# Reshaping a minibinder against a DUF2147 domain-containing protein

Target, a DUF2147 domain-containing protein: MKKLAWAACALVALAGAAAAEPLVGTWRTAPDDNGNSGLVQVAPCGAQLCGQLVKAFGPGGAEIASPNLGRNIISETVAKGGGEYRGKVFAPDSGKTYNSKLMLSGSSLSVSGCVLGFCREGGVWQKVQ

Starting minibinder: PEFDPSEVTSPRDALRKYLYYFENGLFEPAEQVFRYLAALNGEDDEGMTLEEFARFAREVLAQ

All structures and outcomes here are a model's predictions, untested by experiment.

## Helix 1 and the charge on helix 3

The first round tried K17R in binder helix 1, where K17 had no lasting contact with the target. Were the binder to take on this swap, the prediction ran, binding would be about unchanged. R17 made no lasting contact either, so trading one positive side chain for another probably went unfelt at the interface. The starting design remained the incumbent, the best design so far.

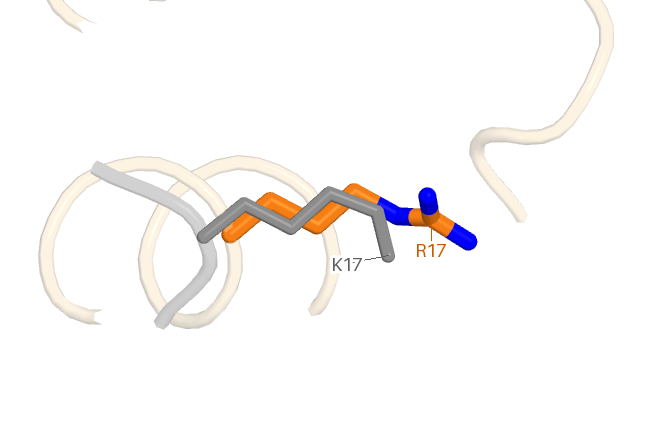
K17R, with no target residue near enough to draw; close-ups show old side chains in gray, new ones in orange and target residues in blue. The close-ups each come from a single predicted structure, whose polar contacts are dashed; a bond that most other predictions lack is treated as absent in the text.

Round 2 tried E52R in helix 3, where E52 lay against target K96 and formed a salt bridge with it. With E52R in place, the modelled binder underperformed the incumbent. R52 still touched K96, but attraction had given way to neighbouring positive charges, the likely cause of the loss.

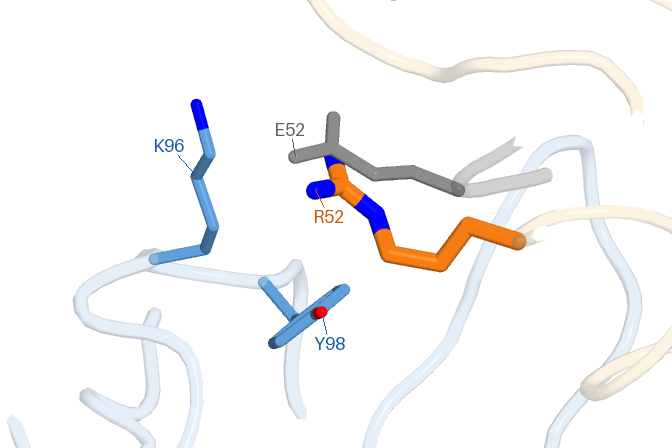
E52R with target K96 and Y98.

## Around target V115 and L116

Round 3 made N41S in helix 2. N41 had touched target L116 and hydrogen-bonded to its backbone. The prediction for N41S: binding improved over the incumbent, and the swap was kept. S41 still touched L116 but lacked the hydrogen bond, and binder L37 lost its contact with L116. These changes do not explain the gain, though a smaller side chain may have fitted more easily beside the target loop.

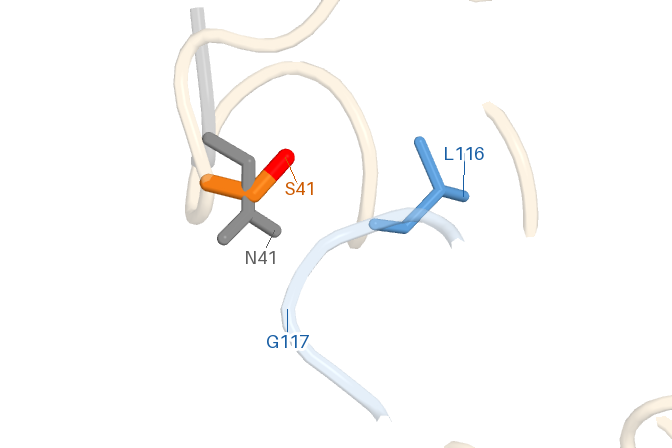
N41S with target L116 and G117.

Round 4 tried F53Y in helix 3, where F53 rested on target V115 and L116. Once it was introduced, the computed verdict was impaired binding. Y53 kept those partners, while binder L37 regained target L116, binder M48 reached target Y98 and binder F56 lost target G113. The added hydroxyl may have been awkward among nonpolar side chains.

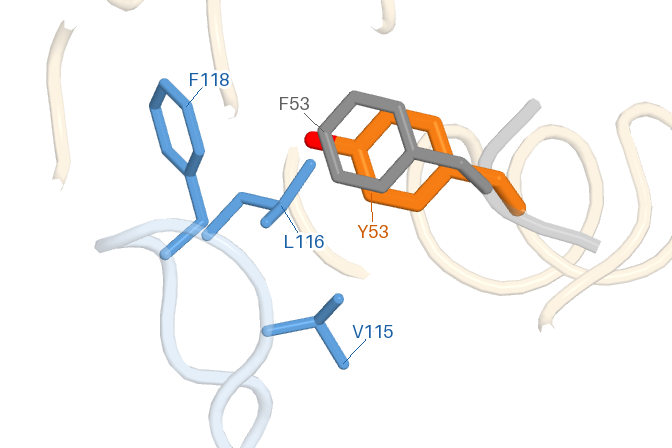
F53Y with target V115, L116 and F118.

Round 5 combined F34Y, M48F and F53Y. F34 in helix 2 had touched target L116, M48 in the following loop target V115, and F53 both. What this variant did to predicted binding was essentially nothing, and the incumbent stayed. Both tyrosines kept the old contacts, and F48 added target K96 and Y98. The companion swaps may have offset the cost of Y53.

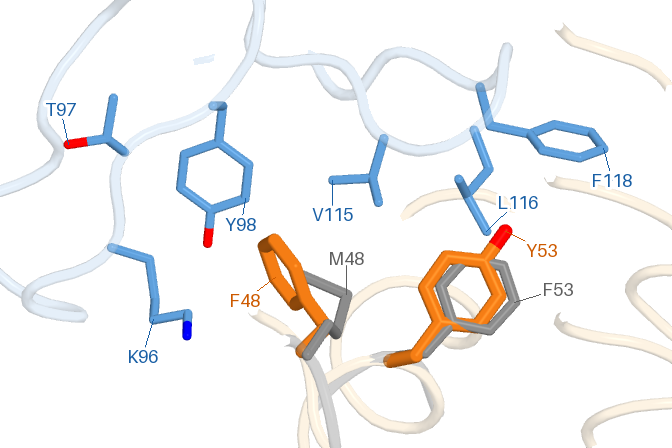
M48F and F53Y with target K96, T97, Y98, V115, L116 and F118.

Round 6 brought A38M, E43V and E52R. A38 and E43 had touched target L116, with E43 also hydrogen-bonding to target N99 and the backbone of L116 and G117. E52 had paired with target K96. The trio was a large predicted loss for binding, and the variant could not be reliably placed on the target. E52R had already hurt alone; crowding by methionine and the loss of side-chain hydrogen bonds at position 43 may have added to it.

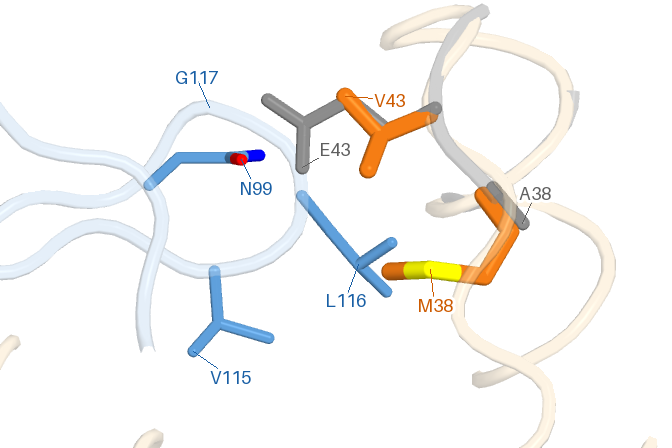
E43V and A38M, laid onto the earlier design's pose, with target N99, V115, L116 and G117.

## The binder loop and its flanking helices

Round 7 tested M48F alone, replacing a methionine that leaned on target V115. Were the binder to adopt it, the expected result would be about the same binding, so M48 stayed. F48 again spanned target K96, Y98 and V115, a reminder that broader contact need not improve a prediction.

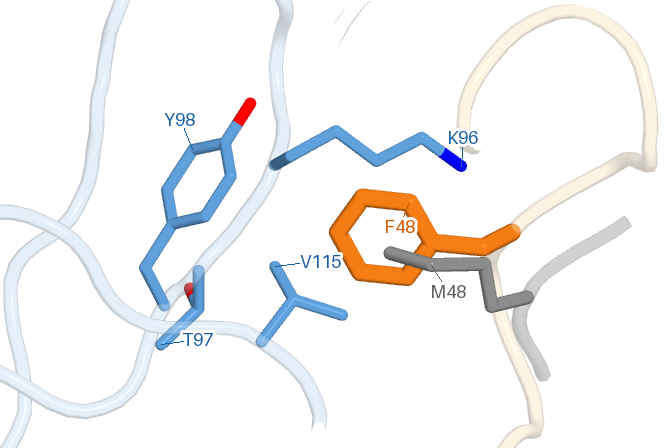
M48F with target K96, T97, Y98 and V115.

Round 8 joined R12E, E43D and E59D. R12 in helix 1 had only grazed target F118, E43 had hydrogen-bonded to target N99, L116 and G117, and E59 in helix 3 had formed a salt bridge with target R120. With these swaps in place, the binder was predicted to outbind the incumbent, and all were carried forward.

E12 still only grazed F118. D43 kept the backbone hydrogen bonds but let go of N99, D59 kept the salt bridge, and binder L37 regained target L116. Aspartate offers glutamate's charge on a shorter, less flexible arm, which may have made these contacts cheaper to hold, but no single swap could be credited.

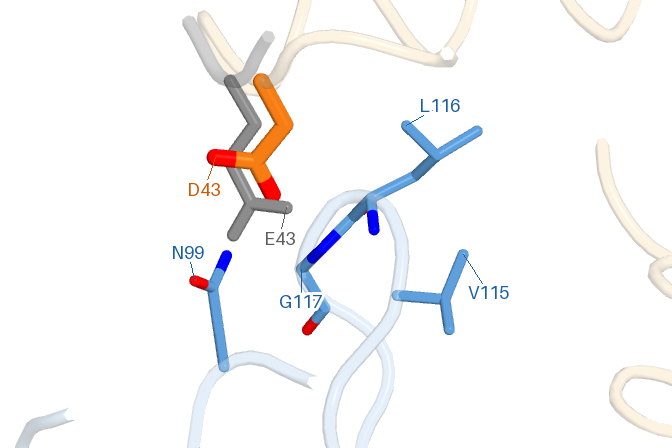
E43D with target N99, V115, L116 and G117.

Round 9 tried L15H, F34V and S41Y. L15 in helix 1 had sat against target F118, and F34 and S41 against target L116. The computed outcome: binding deteriorated sharply versus the incumbent. No trustworthy bound arrangement emerged. A polar histidine, a smaller valine and a bulky tyrosine could each have spoiled the fit around the target's hydrophobic side chains.

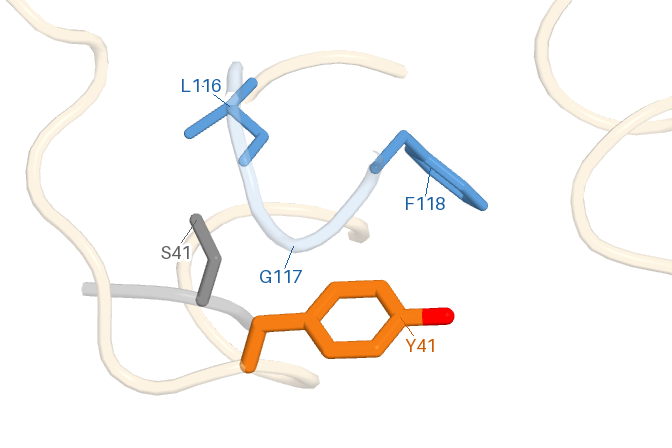
S41Y with target L116, G117 and F118.

## The hydrophobic face of helix 3

Round 10 made F53L, removing the ring that lay on target V115 and L116. When it was introduced, the predicted verdict was severe impairment. L53 reached L116 but no longer V115. Leucine is hydrophobic too, so the position apparently needed the ring's reach and shape as well.

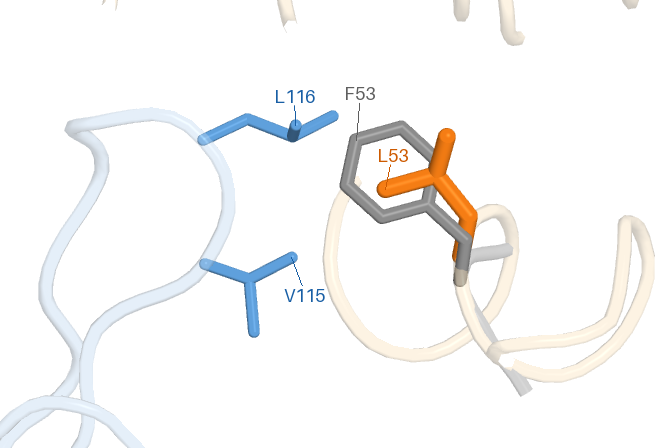
F53L with target V115 and L116.

Round 11 combined D44S, E52K and F56A. D44 in the loop had no regular target partner, E52 had paired with target K96, and F56 had covered target C114, V115, F118, C119 and R120. What this variant did to modelled binding was reduce it greatly, leaving no dependable placement on the target. Plausibly, alanine left a hollow where the ring had been while the new lysine repelled K96.

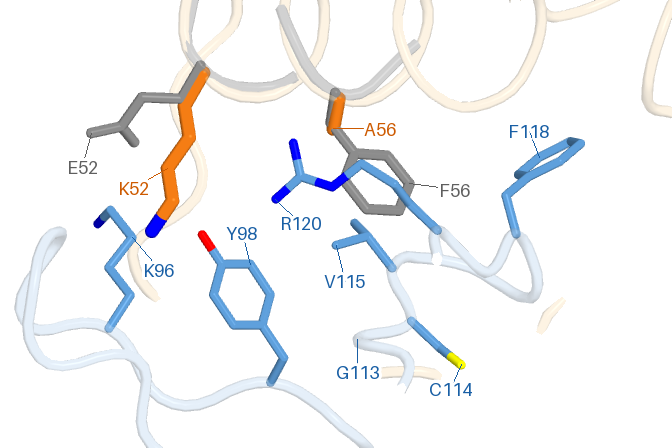
F56A and E52K, laid onto the earlier design's pose, with target residues including K96, V115, F118 and R120.

Round 12 tried G47Q, F53V and V60N. The backbone of G47 had hydrogen-bonded to target K96, F53 had covered target V115 and L116, and V60 had met target F118. The set was a heavy loss for predicted binding. Q47 lost the hydrogen bond and V53 merely brushed L116, although N60 still met F118. Binder Q63 also lost a hydrogen bond to the backbone of target C119. Shrinking position 53 was a likely contributor, given F53L, but the other swaps may have shared the blame.

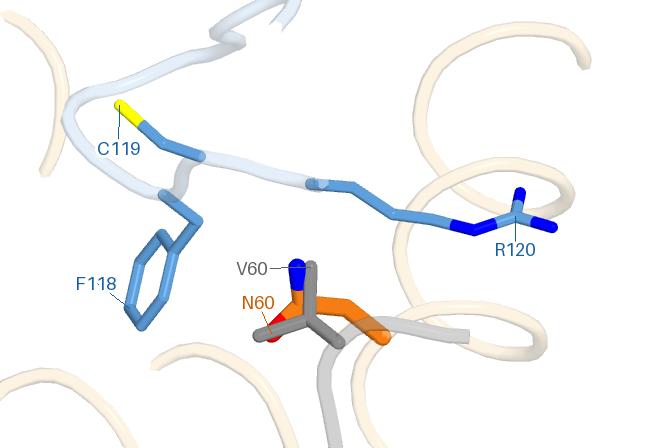
V60N with target F118, C119 and R120.

## The binder loop between target K96 and L116

Round 13 paired D45G with M48F. D45 had made no consistent target contact, and M48 had touched target V115. Were the binder to take on both, the computed result would be improved binding, and this variant became the incumbent.

G45 lightly brushed target L116, and F48 spread over target K96, Y98 and V115. Binder D43 traded its hydrogen bond to target G117 for one to N99, and binder F56 regained target G113. Since M48F alone had been neutral in an earlier incumbent, glycine's flexibility may have let the loop settle around the ring, though D45G was never tested by itself.

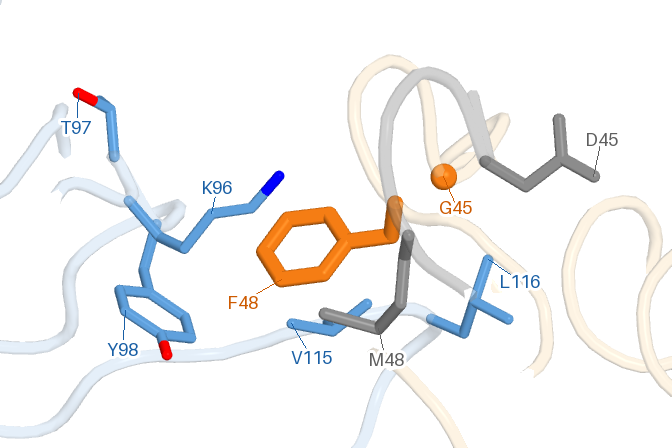
M48F and D45G with target K96, T97, Y98, V115 and L116.

Round 14 introduced F34D, L37A and D43P. All the old residues had touched target L116; L37 had also met target F118, and D43 had hydrogen-bonded to target N99 and the L116 backbone. With these swaps in place, the modelled binder fell far short of the incumbent. D34 and A37 lost steady contact, while P43 bonded to N99 through its backbone. Binder A39, L40 and D44 now met L116, suggesting a shifted fit that poorly replaced the hydrophobic pocket.

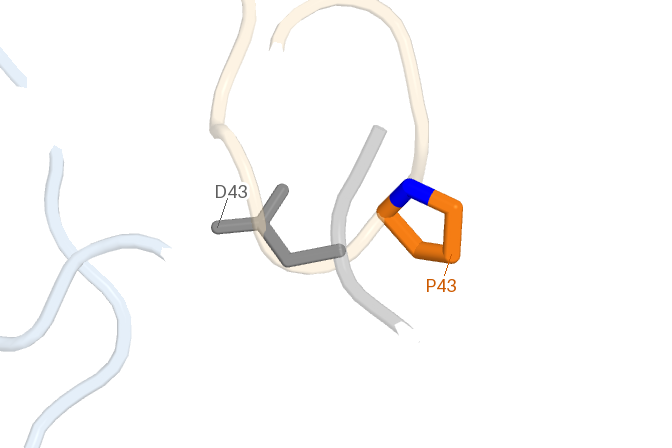
D43P, with the old binder laid onto the new pose and no target residue near enough to draw.

## From target Y98 to R120

Round 15 tried F48Q and D59Q. F48 had lain across target K96, Y98 and V115, and D59 had formed a salt bridge with target R120. The prediction for the pair: binding deteriorated versus the incumbent. Q48 kept only V115, Q59 touched R120 without a salt bridge, and binder F56 lost target Y98. The missing ring, the missing charge or both could have been responsible.

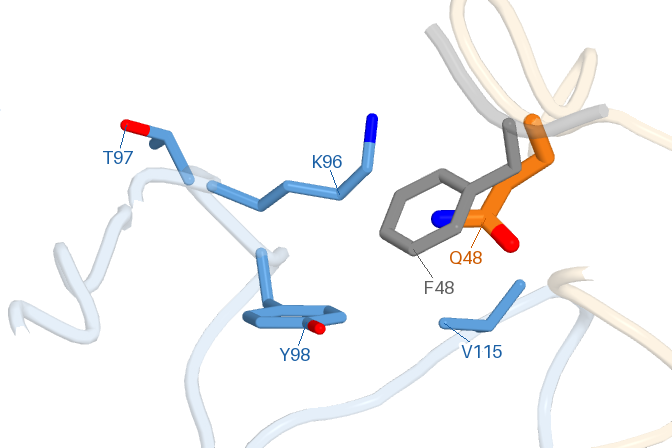
F48Q with target K96, T97, Y98 and V115.

Round 16 made F56V. F56 had stretched over target Y98, G113, C114, V115, F118, C119 and R120. Once valine was introduced, the expected verdict was weaker binding. V56 touched only R120, and binder Q63 lost its hydrogen bond to target C119. Binder F53 picked up target F118, apparently too little to replace the ring's broad coverage.

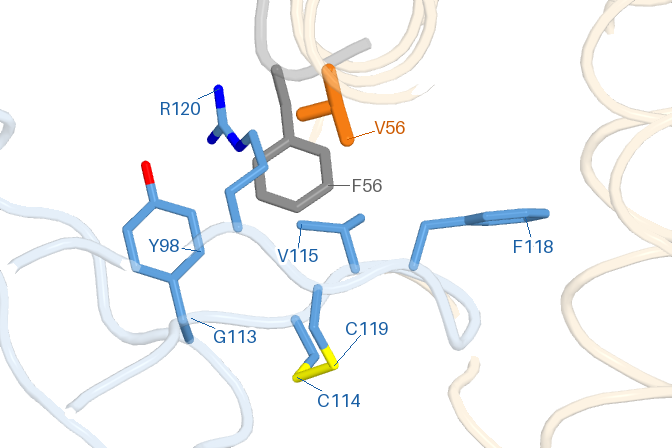
F56V with target Y98, G113, C114, V115, F118, C119 and R120.

Round 17 paired P11F with F56N. P11 in helix 1 had rested on target F118, and F56 on the same broad patch as before. What the variant did to predicted binding was cut it steeply, and its position on the target became uncertain. Small, polar asparagine was probably a poor substitute for the ring, and extra bulk at position 11 may have compounded the loss.

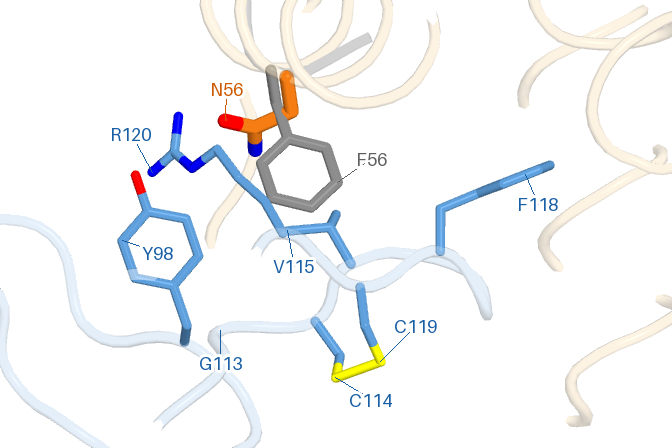
F56N, laid onto the earlier design's pose, with target residues including Y98, V115, F118 and R120.

## The whole interface

The best design came from round 13 and carried R12E, N41S, E43D, D45G, M48F and E59D. It was predicted to bind far better than the start, with a confidently modelled interface.

Final minibinder: PEFDPSEVTSPEDALRKYLYYFENGLFEPAEQVFRYLAALSGDDGEGFTLEEFARFARDVLAQ

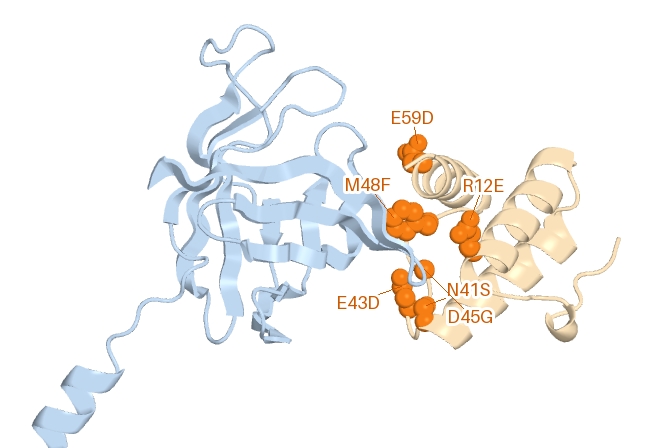
The final complex, with the target in pale blue, the binder in pale orange and side chains that differ from the start as orange spheres.

The predictions favored a hydrophobic cradle for target V115, L116 and F118, built from binder P11, L15, F34, L37, F53, F56 and V60. The clearest evidence was for phenylalanine at positions 53 and 56, where smaller side chains hurt even as single swaps, as did tyrosine alone at 53. At the cradle's edge, serine was preferred to asparagine at 41.

Around that core, they favored acidic residues at binder positions 52 and 59, facing target K96 and R120. The best binder loop combined a hydrogen-bonding aspartate at 43, glycines at 45 and 47, and phenylalanine at 48, although support for these came from grouped swaps. The changes to avoid were a positive charge opposite target K96, loss of either helix 3 ring at 53 or 56, and combinations that shrank the cradle's hydrophobic side chains or made them polar.